The target is a peptidyl-prolyl cis-trans isomerase.

Target sequence: MKNPIVTIEMENSKLIEIELYPDTAPNTVNNFISLVKKGFYNGTIFHRIIPGFMIQGGDPEGTGMGGPGYSIKGEFSANNFENNLKHEKGVISMARTMAPNSAGSQFFIMTDNAPHLDGQYAAFGKVVEGIEAVDEIVAQERDYNDKPYEDQKMKNVTVDTFGKEYDEPQKTND

Starting minibinder sequence: MDREVARELRKLRREFLKELFEELISNPNKDPEDIREEYMERFEEALEEFREEHPDEFGDEIFEEIIDFFKKYIYNGRLIHP

A model of the two together, with the target as the first chain:
């Protein structure tokens, strides 16, 4: 059984390929695939970058406060959901507010190891190709909000599920 | 804004958000709105002091934008701390 591969094409034509782990975070993966298939991430940016840490994106507003209009349950250990995927370089995980069941569309990709995040955020995949493009993004100059002065735009985001069907996500009440 | 000033401002804001997060998770029996209000007041005071140290870098409009952004972020922001 082959795991899904998401491809992010940056506006500068560089590619980031990410393997998703349905067995690790099943509803999180369903949600990400659903959003990708709808074209939700096309034209969005990495609005927050921290060298030595991560790049964060997937907000249609580009501010860090937006999302898809719904939330999903936090699939991580501190929220009583076993998820043993560690936040090592290349791992993709869901951003959230301080509330555990508040993830929507925003995600982050690790550019270095951050073990303090383990069990606190729903890690759900890992970069399998193009980590150098991630490193290039995190090295950009940024303003006081950690937002790149030049937009780091995801021109096109696609997914190959290799013929497997993935459910629409289960959503929480807001 | 000068790059060094922006770096120091990012550091200040990050420290306040980190402390707020730690306070919220360490005190589940306290009203989280009271904690947020305390940190809003403290952040505003710290930002005013920071502005006094960098008078050429931001006036009232930028100051108000920073405060408004901080307020929106503590309620709705998706922020991961290093």
């Amino acid at each position: 059984m082959k795991n899904p591969i998401v491809t992010i094409e940056m506006e500068n034509s560089k590619l980031i390929e990410i393997e998703l782990y349905p067995d690790t975070a099943p509803n999180t993966v369903n949600n990400f695939i659903s959003l990708v298939k709808k074209g939700f991430y096309n034209g969005t940016i990495f609005h927050r970058i921290i060298p030595g840490f991560m790049i964060q994106g997937g907000d249609p507003e580009g501010t860090g406060m937006g999302g898809p209009g719904y939330s999903i349950k936090g699939e991580f250990s501190a929220n009583n959901f076993e998820n043993n995927l560690k936040h090592e370089k290349g791992v993709i995980s869901m951003a959230r507010t301080m509330a555990p069941n508040s993830a929507g569309s925003q995600f982050f990709i690790m550019t270095d190891n951050a073990p303090h995040l383990d069990g606190q955020y729903a890690a759900f995949g890992k970069v399998v190709e193009g980590i150098e493009a991630v490193d290039e993004i995190v090295a950009q100059e940024r303003d006081y909000n950690d937002k790149p002065y030049e937009d780091q735009k995801m021109k096109n985001v696609t997914v190959d599920t290799f013929g497997k069907e993935y459910d629409e996500p289960q959503k929480t009440n807001d | 804004m000068d790059r060094e000033v922006a770096r120091e401002l990012r550091k200040l804001r990050r420290e306040f958000l980190k402390e707020l997060f730690e306070e919220l998770i360490s005190n589940p029996n306290k009203d989280p709105e009271d904690i947020r209000e305390e940190y809003m007041e403290r952040f505003e005071e710290a930002l005013e002091e920071f502005r006094e140290e960098h008078p050429d870098e931001f006036g009232d409009e930028i100051f108000e934008e920073i405060i408004d952004f901080f307020k929106k972020y503590i309620y709705n922001g998706r922020l991961i701390h290093p």

Every structure and effect reported here comes from computational prediction, not from measurement.

The Y73F variant removes the hydroxyl from binder Tyr73, which lies in helix 3 against target Gly64 and Met65. The predicted effect is that binding gets neither stronger nor weaker, and the starting design remains the incumbent. Phe73 only grazes Met65, while the backbone of binder Leu79 gains hydrogen bonds to target Arg96 and Tyr121. The hydroxyl appears dispensable in this background.

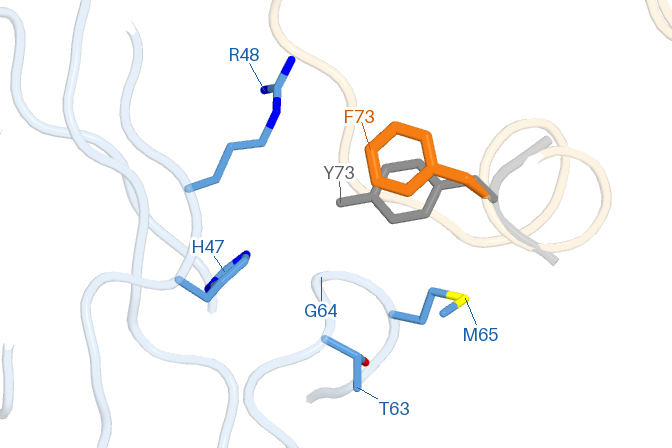
Y73F near target Arg48, Gly64 and Met65, with the old side chain in gray, the new one in orange and target residues in blue. Dashes in these pictures mark polar contacts in a single prediction; the text counts only contacts that most of the models share.

A6G and F69H alter binder Ala6, which touches target Tyr144 from helix 1, and Phe69, which contacts target Met65 and Asn145 from helix 3. The pair is expected to cost a great deal of affinity and is dropped. No reliable pose emerges. Glycine may loosen the helix, and polar histidine may suit the methionine poorly.

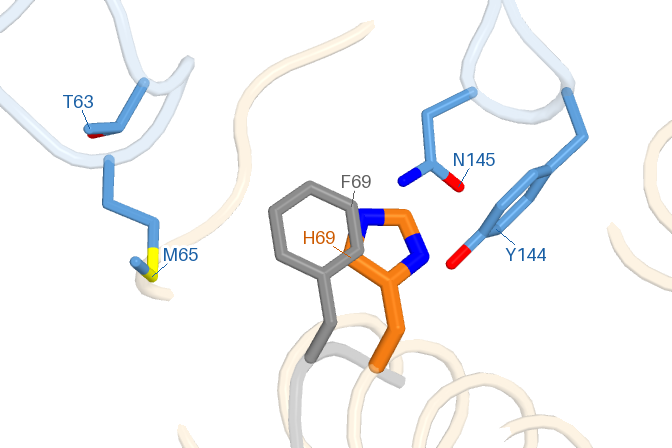
F69H with target Met65, Tyr144 and Asn145.

E65R reverses the charge of binder Glu65, a helix 3 residue with no stable target contact. H81V replaces His81 in the binder's C-terminal loop, whose backbone hydrogen-bonds to target His116. With both in the binder, predicted affinity rises, and this variant becomes the incumbent. Arg65 also lacks a stable contact, and Val81 keeps the backbone bond. Binder Leu79 gains the same bonds seen with the neutral Y73F, so the contacts do not explain the gain.

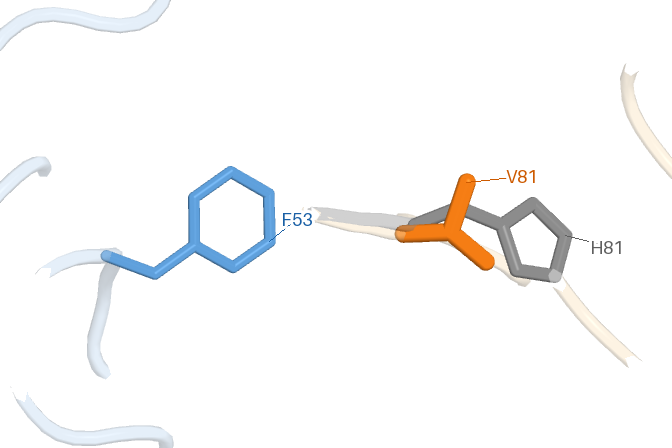
H81V beside target Phe53.

R3S and R13V remove arginines from binder helix 1, where Arg3 forms a salt bridge with target Glu141 and Arg13 hydrogen-bonds to target Asn145. The variant's predicted affinity decreases sharply, and it is set aside. The model cannot place it with confidence. Both replacements are short and uncharged, so lost polar contacts with this target loop are a plausible cause.

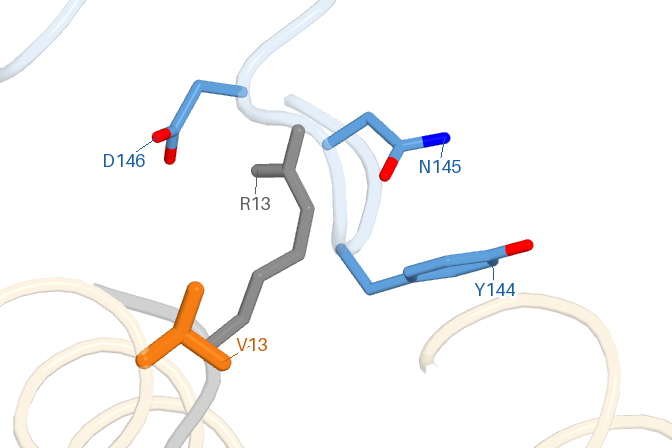
R13V with target Tyr144, Asn145 and Asp146.

Another variant pairs R3S, at the binder's bridge to target Glu141, with R10F. Binder Arg10 lies against target Arg142 and Tyr144, hydrogen-bonds to the Asp143 backbone and pairs with Asp146. The mutations are predicted to leave a far poorer binder than the incumbent, which stands. The pose is again uncertain. Phenylalanine removes a like charge near Arg142 but cannot supply arginine's polar bonds, which may matter more.

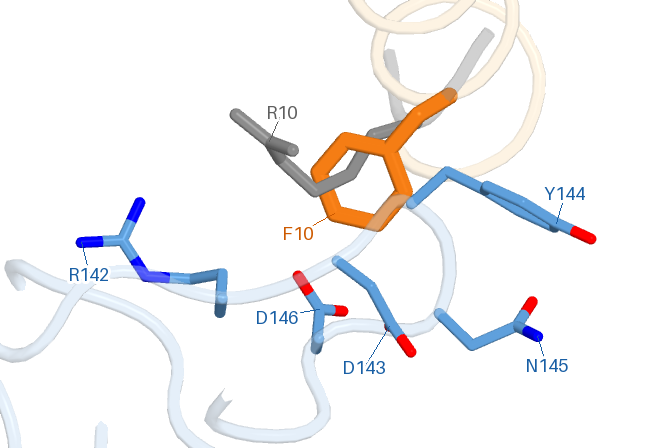
R10F against the target loop from Arg142 to Asp146.

A6L and I66A change two binder residues at target Tyr144: Ala6 now only brushes it, while Ile66 rests against it from helix 3. If tested, this variant is expected to come out far behind the incumbent, so it is not kept. It has no dependable pose. Leucine may crowd the tyrosine, or alanine may leave it unsupported.

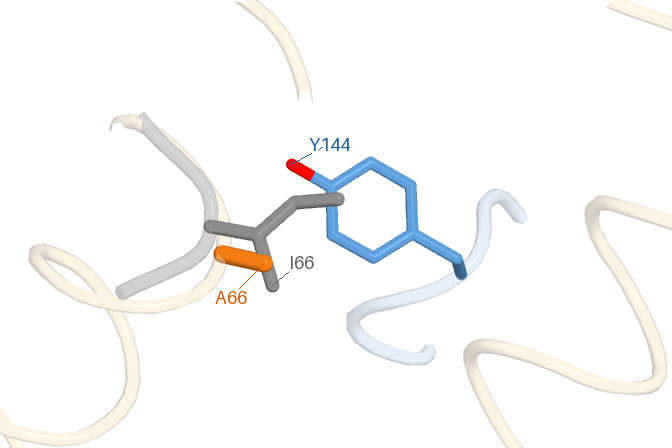
I66A near target Tyr144, with the variant laid onto the earlier design's pose.

I80Y and P82W enlarge two residues of the binder's terminal loop. Ile80 sits among target Phe53, Ala95, Phe108, Leu117 and Tyr121 with a backbone bond to Arg48, and Pro82 covers target Ile50 and Phe53. Binding is predicted to get weaker, and the incumbent stays. The pose shifts: Tyr80 leaves the hydrophobic pocket for target Met98, binder Val81 takes over the Arg48 bond, and Trp82 bonds to target His116 through its backbone. The larger rings seem to push the loop out of register.

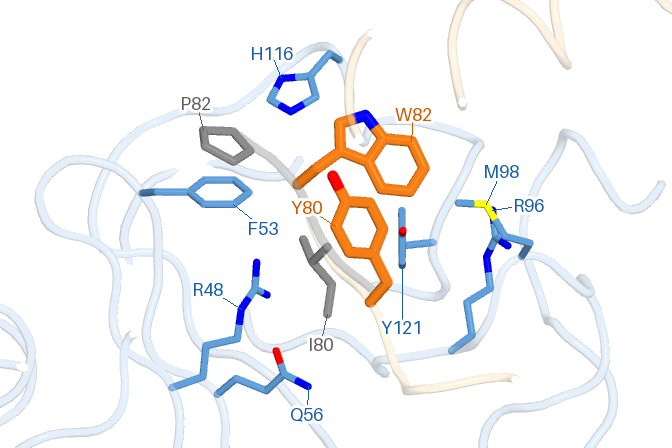
I80Y and P82W among target Arg48, Phe53, Met98, His116 and Tyr121.

R36A shortens binder Arg36, which grazes target Met98 from helix 2, and R78K replaces a loop arginine. Binder Arg78 hydrogen-bonds to target Gln56, Gly64 and Met65 and lies along Ala95, Arg96, Thr97 and Gln106. The computed result is a loss in affinity, and neither mutation is retained. In a shifted pose, Ala36 has no lasting contact and Lys78 merely brushes Thr97. Positive charge alone apparently cannot replace arginine's flat, hydrogen-bonding guanidinium group.

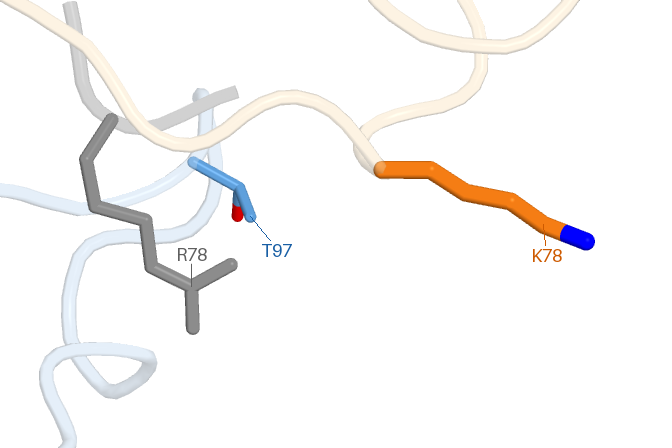
R78K near target Thr97, with the old binder laid onto the variant's pose.

A6S and F21L both fall in binder helix 1, where Ala6 lightly touches target Tyr144 and Phe21 contacts target Met98 and Tyr121. When they are introduced, predicted affinity falls steeply, leaving the incumbent in place. No convincing pose is found. Leucine may cover the target less well than a ring does. However, glycine, leucine and serine at position 6 all accompany large predicted losses, so either site could be responsible.

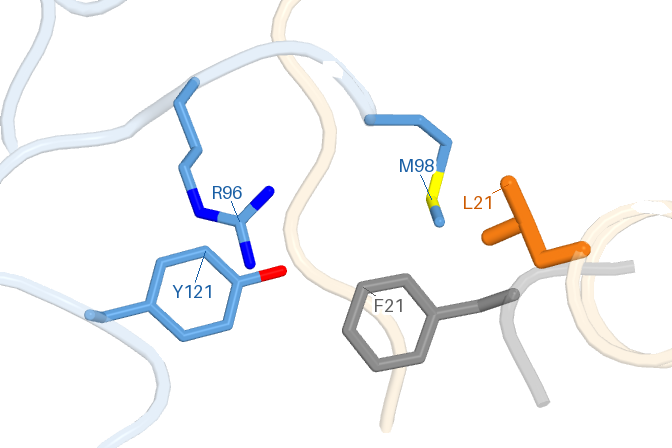
F21L with target Arg96, Met98 and Tyr121.

R3H and R36G replace the binder arginines that pair with target Glu141 and graze target Met98, respectively. Modelled affinity decreases greatly, and the variant is discarded. His3 hardly reaches Glu141, and Gly36 makes no stable contact. The binder moves, with Phe21 leaving target Met98 and Phe69 leaving target Met65 and Asn145. As with R3S, the missing salt bridge may contribute, though glycine could also destabilize helix 2.

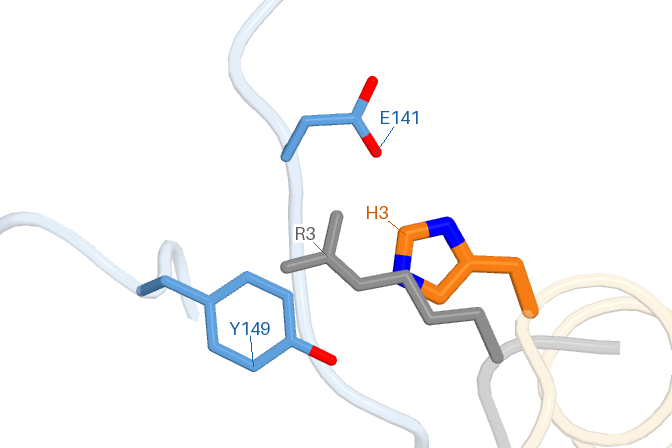
R3H with target Glu141 and Tyr149.

R14W replaces binder Arg14, which pairs with target Asp146 from helix 1 but sits near the like charge of Arg142. It comes with P82V, at the proline covering target Ile50 and Phe53. Together they are predicted to make a poorer binder, and the incumbent holds. Trp14 contacts target Arg48 and Ile50 and hydrogen-bonds to Asp146, while Val82 keeps only Phe53. Tryptophan's bulk or the loss of proline's rigidity may outweigh the new contacts.

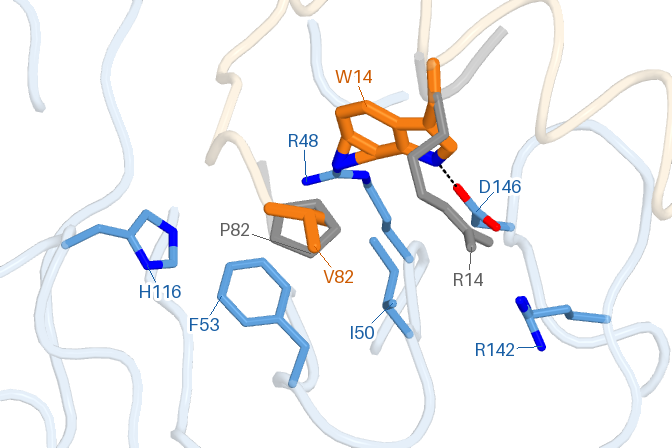
R14W and P82V with target Arg48, Ile50, Phe53 and Asp146.

N76Y alters binder Asn76, which touches target Met65 from helix 3, and I80P alters the loop residue in the pocket of target Phe53, Phe108, Leu117 and Tyr121. This variant comes out ahead in predicted binding, and it becomes the incumbent. Tyr76 stays on Met65. Pro80 loses target Ala95 but keeps the other pocket contacts and the Arg48 bond. Unlike tyrosine at 80, compact proline fits and may stiffen the loop, while the ring at 76 may better cover the methionine. Their separate contributions are unknown.

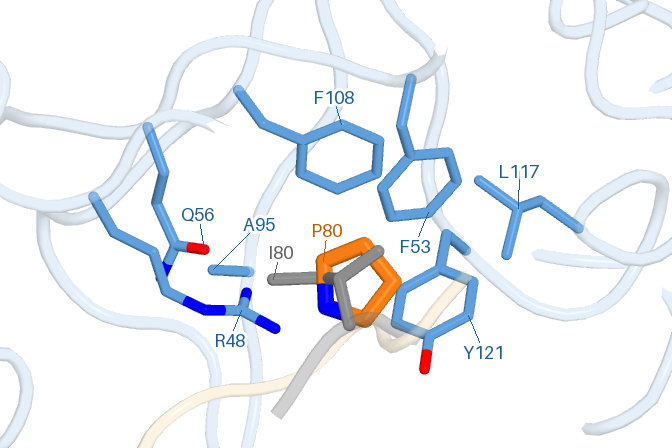
I80P among target Arg48, Phe53, Phe108, Leu117 and Tyr121.

R14T removes binder Arg14's salt bridge to target Asp146, and K72Y replaces binder Lys72, which lies on target Met65 from helix 3. The predicted effect is much weaker binding, so neither is carried forward. Thr14 has no stable contact. Tyr72 touches Met65, but binder Tyr76 no longer does, and binder Arg78 loses its bond to target Gly64. Threonine may be too short, or the added ring may crowd its neighbors.

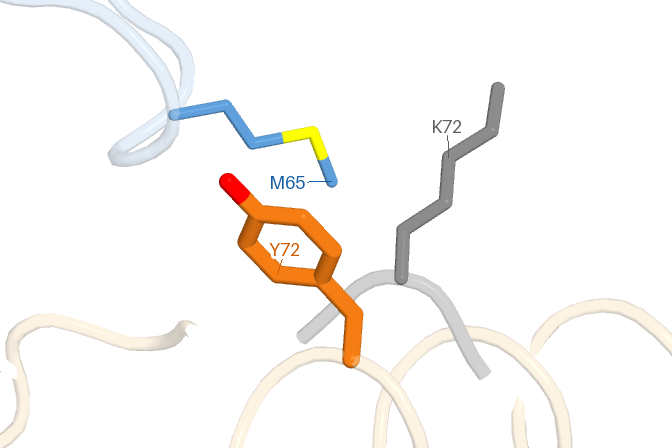
K72Y beside target Met65.

Y75F and Y76G change adjacent helix 3 tyrosines of the binder. Tyr75 skims target Thr97, and Tyr76 rests on target Met65. The expected result is a large loss in affinity, and the incumbent is unchanged. The model settles on no clear pose. Glycine removes the contact with Met65 and adds flexibility just before the terminal loop, making it the likelier cause, though it is not isolated.

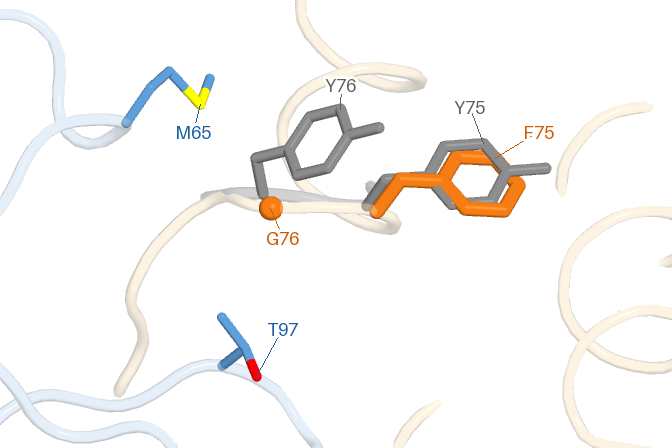
Y75F and Y76G with target Met65 and Thr97.

L79F replaces binder Leu79, a loop residue that contacts target Thr97, Met98 and Tyr121 and shares a backbone bond with Arg96. With this single mutation, predicted affinity rises, and the variant becomes the incumbent. Phe79 only lightly touches target Arg48, Gln56 and Arg96. Binder Arg78 gains a backbone bond to Gln56, but Pro80 loses target Phe53 and Leu117. The ring may reseat the loop, although these contacts give no clear explanation.

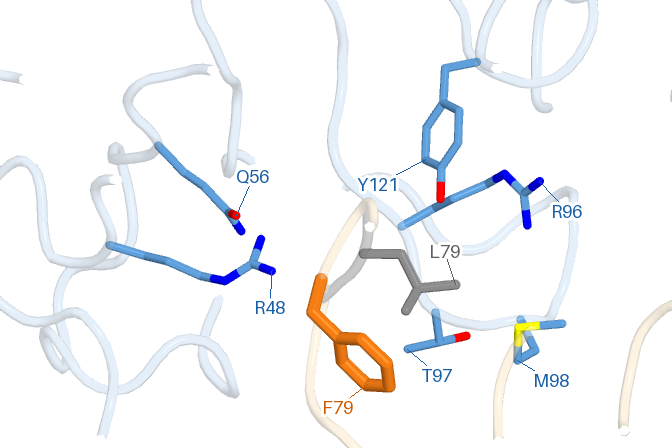
L79F among target Arg48, Gln56, Arg96, Thr97, Met98 and Tyr121.

R14M and E22Y both alter binder helix 1. Arg14 now touches target Ile50 as well as pairing with Asp146, and Glu22 has no stable contact. Predicted affinity increases, and this variant takes over as incumbent. Met14 keeps Ile50, and Tyr22 grazes target His116. Binder Arg13 now pairs with Asp146, and binder Tyr73 hydrogen-bonds to target Arg48. Longer than threonine and slimmer than tryptophan, methionine may suit Ile50 without placing a charge near target Arg142, but E22Y could share the credit.

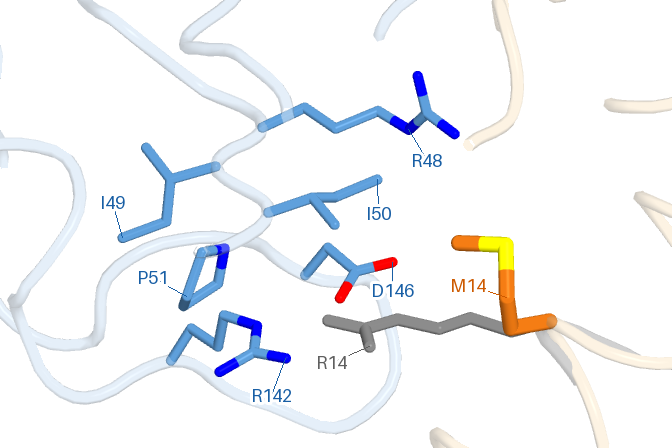
R14M with target Arg48, Ile50, Arg142 and Asp146.

R78T and P82Y change binder Arg78, bonded to target Gln56, Gly64 and Met65, and Pro82, which lies on target Ile50 and Phe53. They are predicted to leave a far poorer binder than the incumbent and are not kept. Thr78 hydrogen-bonds to target Gln56, Gly64 and Gln106 but loses Met65, Ala95 and Thr97. Tyr82 keeps Phe53 and adds a backbone bond to target His116, but gives up Ile50. The new bonds apparently cannot compensate for arginine's reach or proline's fit.

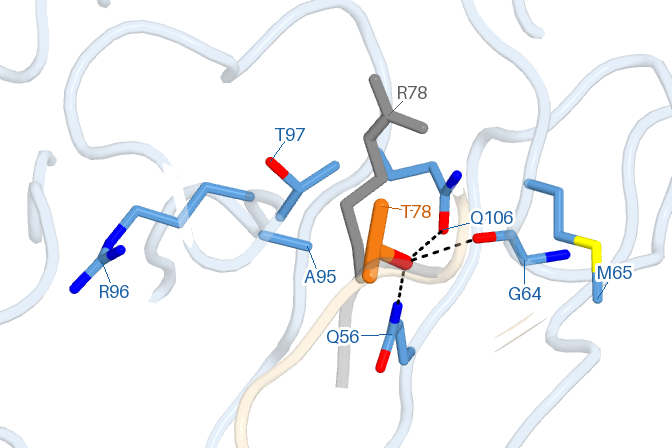
R78T among target Gln56, Gly64, Met65, Arg96 and Gln106.

The best design carries R14M, E22Y, E65R, N76Y, L79F, I80P and H81V. It is predicted to bind far better than the starting design, with a confidently modelled interface.

Final sequence: MDREVARELRKLRMEFLKELFYELISNPNKDPEDIREEYMERFEEALEEFREEHPDEFGDEIFERIIDFFKKYIYYGRFPVP

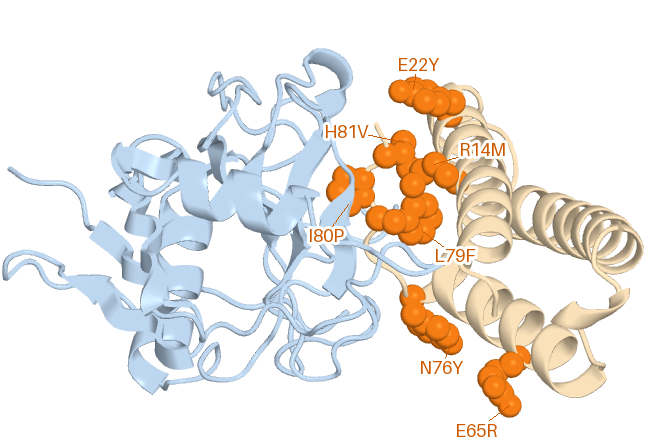
The final complex, with the target in pale blue, the binder in pale orange and side chains that differ from the start as orange spheres.

For this target, the predictions favor a terminal binder loop with arginine at 78 reaching between target Gln56, Met65 and Gln106, and phenylalanine at 79. Binder position 80 suits a compact hydrophobic residue such as proline against target Phe53, Phe108 and Tyr121, and position 82 suits proline over target Ile50 and Phe53. The binder backbone at 80 and 81 supplies hydrogen bonds to target Arg48 and His116.

On binder helix 1, the predictions favor arginines at 3, 10 and 13 facing target Glu141, Asn145 and Asp146, alanine at 6, methionine at 14 on target Ile50, and phenylalanine at 21 on target Met98. On helix 3, they favor Ile66 against target Tyr144, with Phe69, Lys72 and Tyr76 around target Met65.

They disfavor large rings at binder positions 80 and 82, shorter residues in place of Arg3, Arg10, Arg13 or Arg78, and glycine in the helices. Most of these preferences rest on paired mutations, and of the retained changes only L79F has a predicted benefit shown on its own.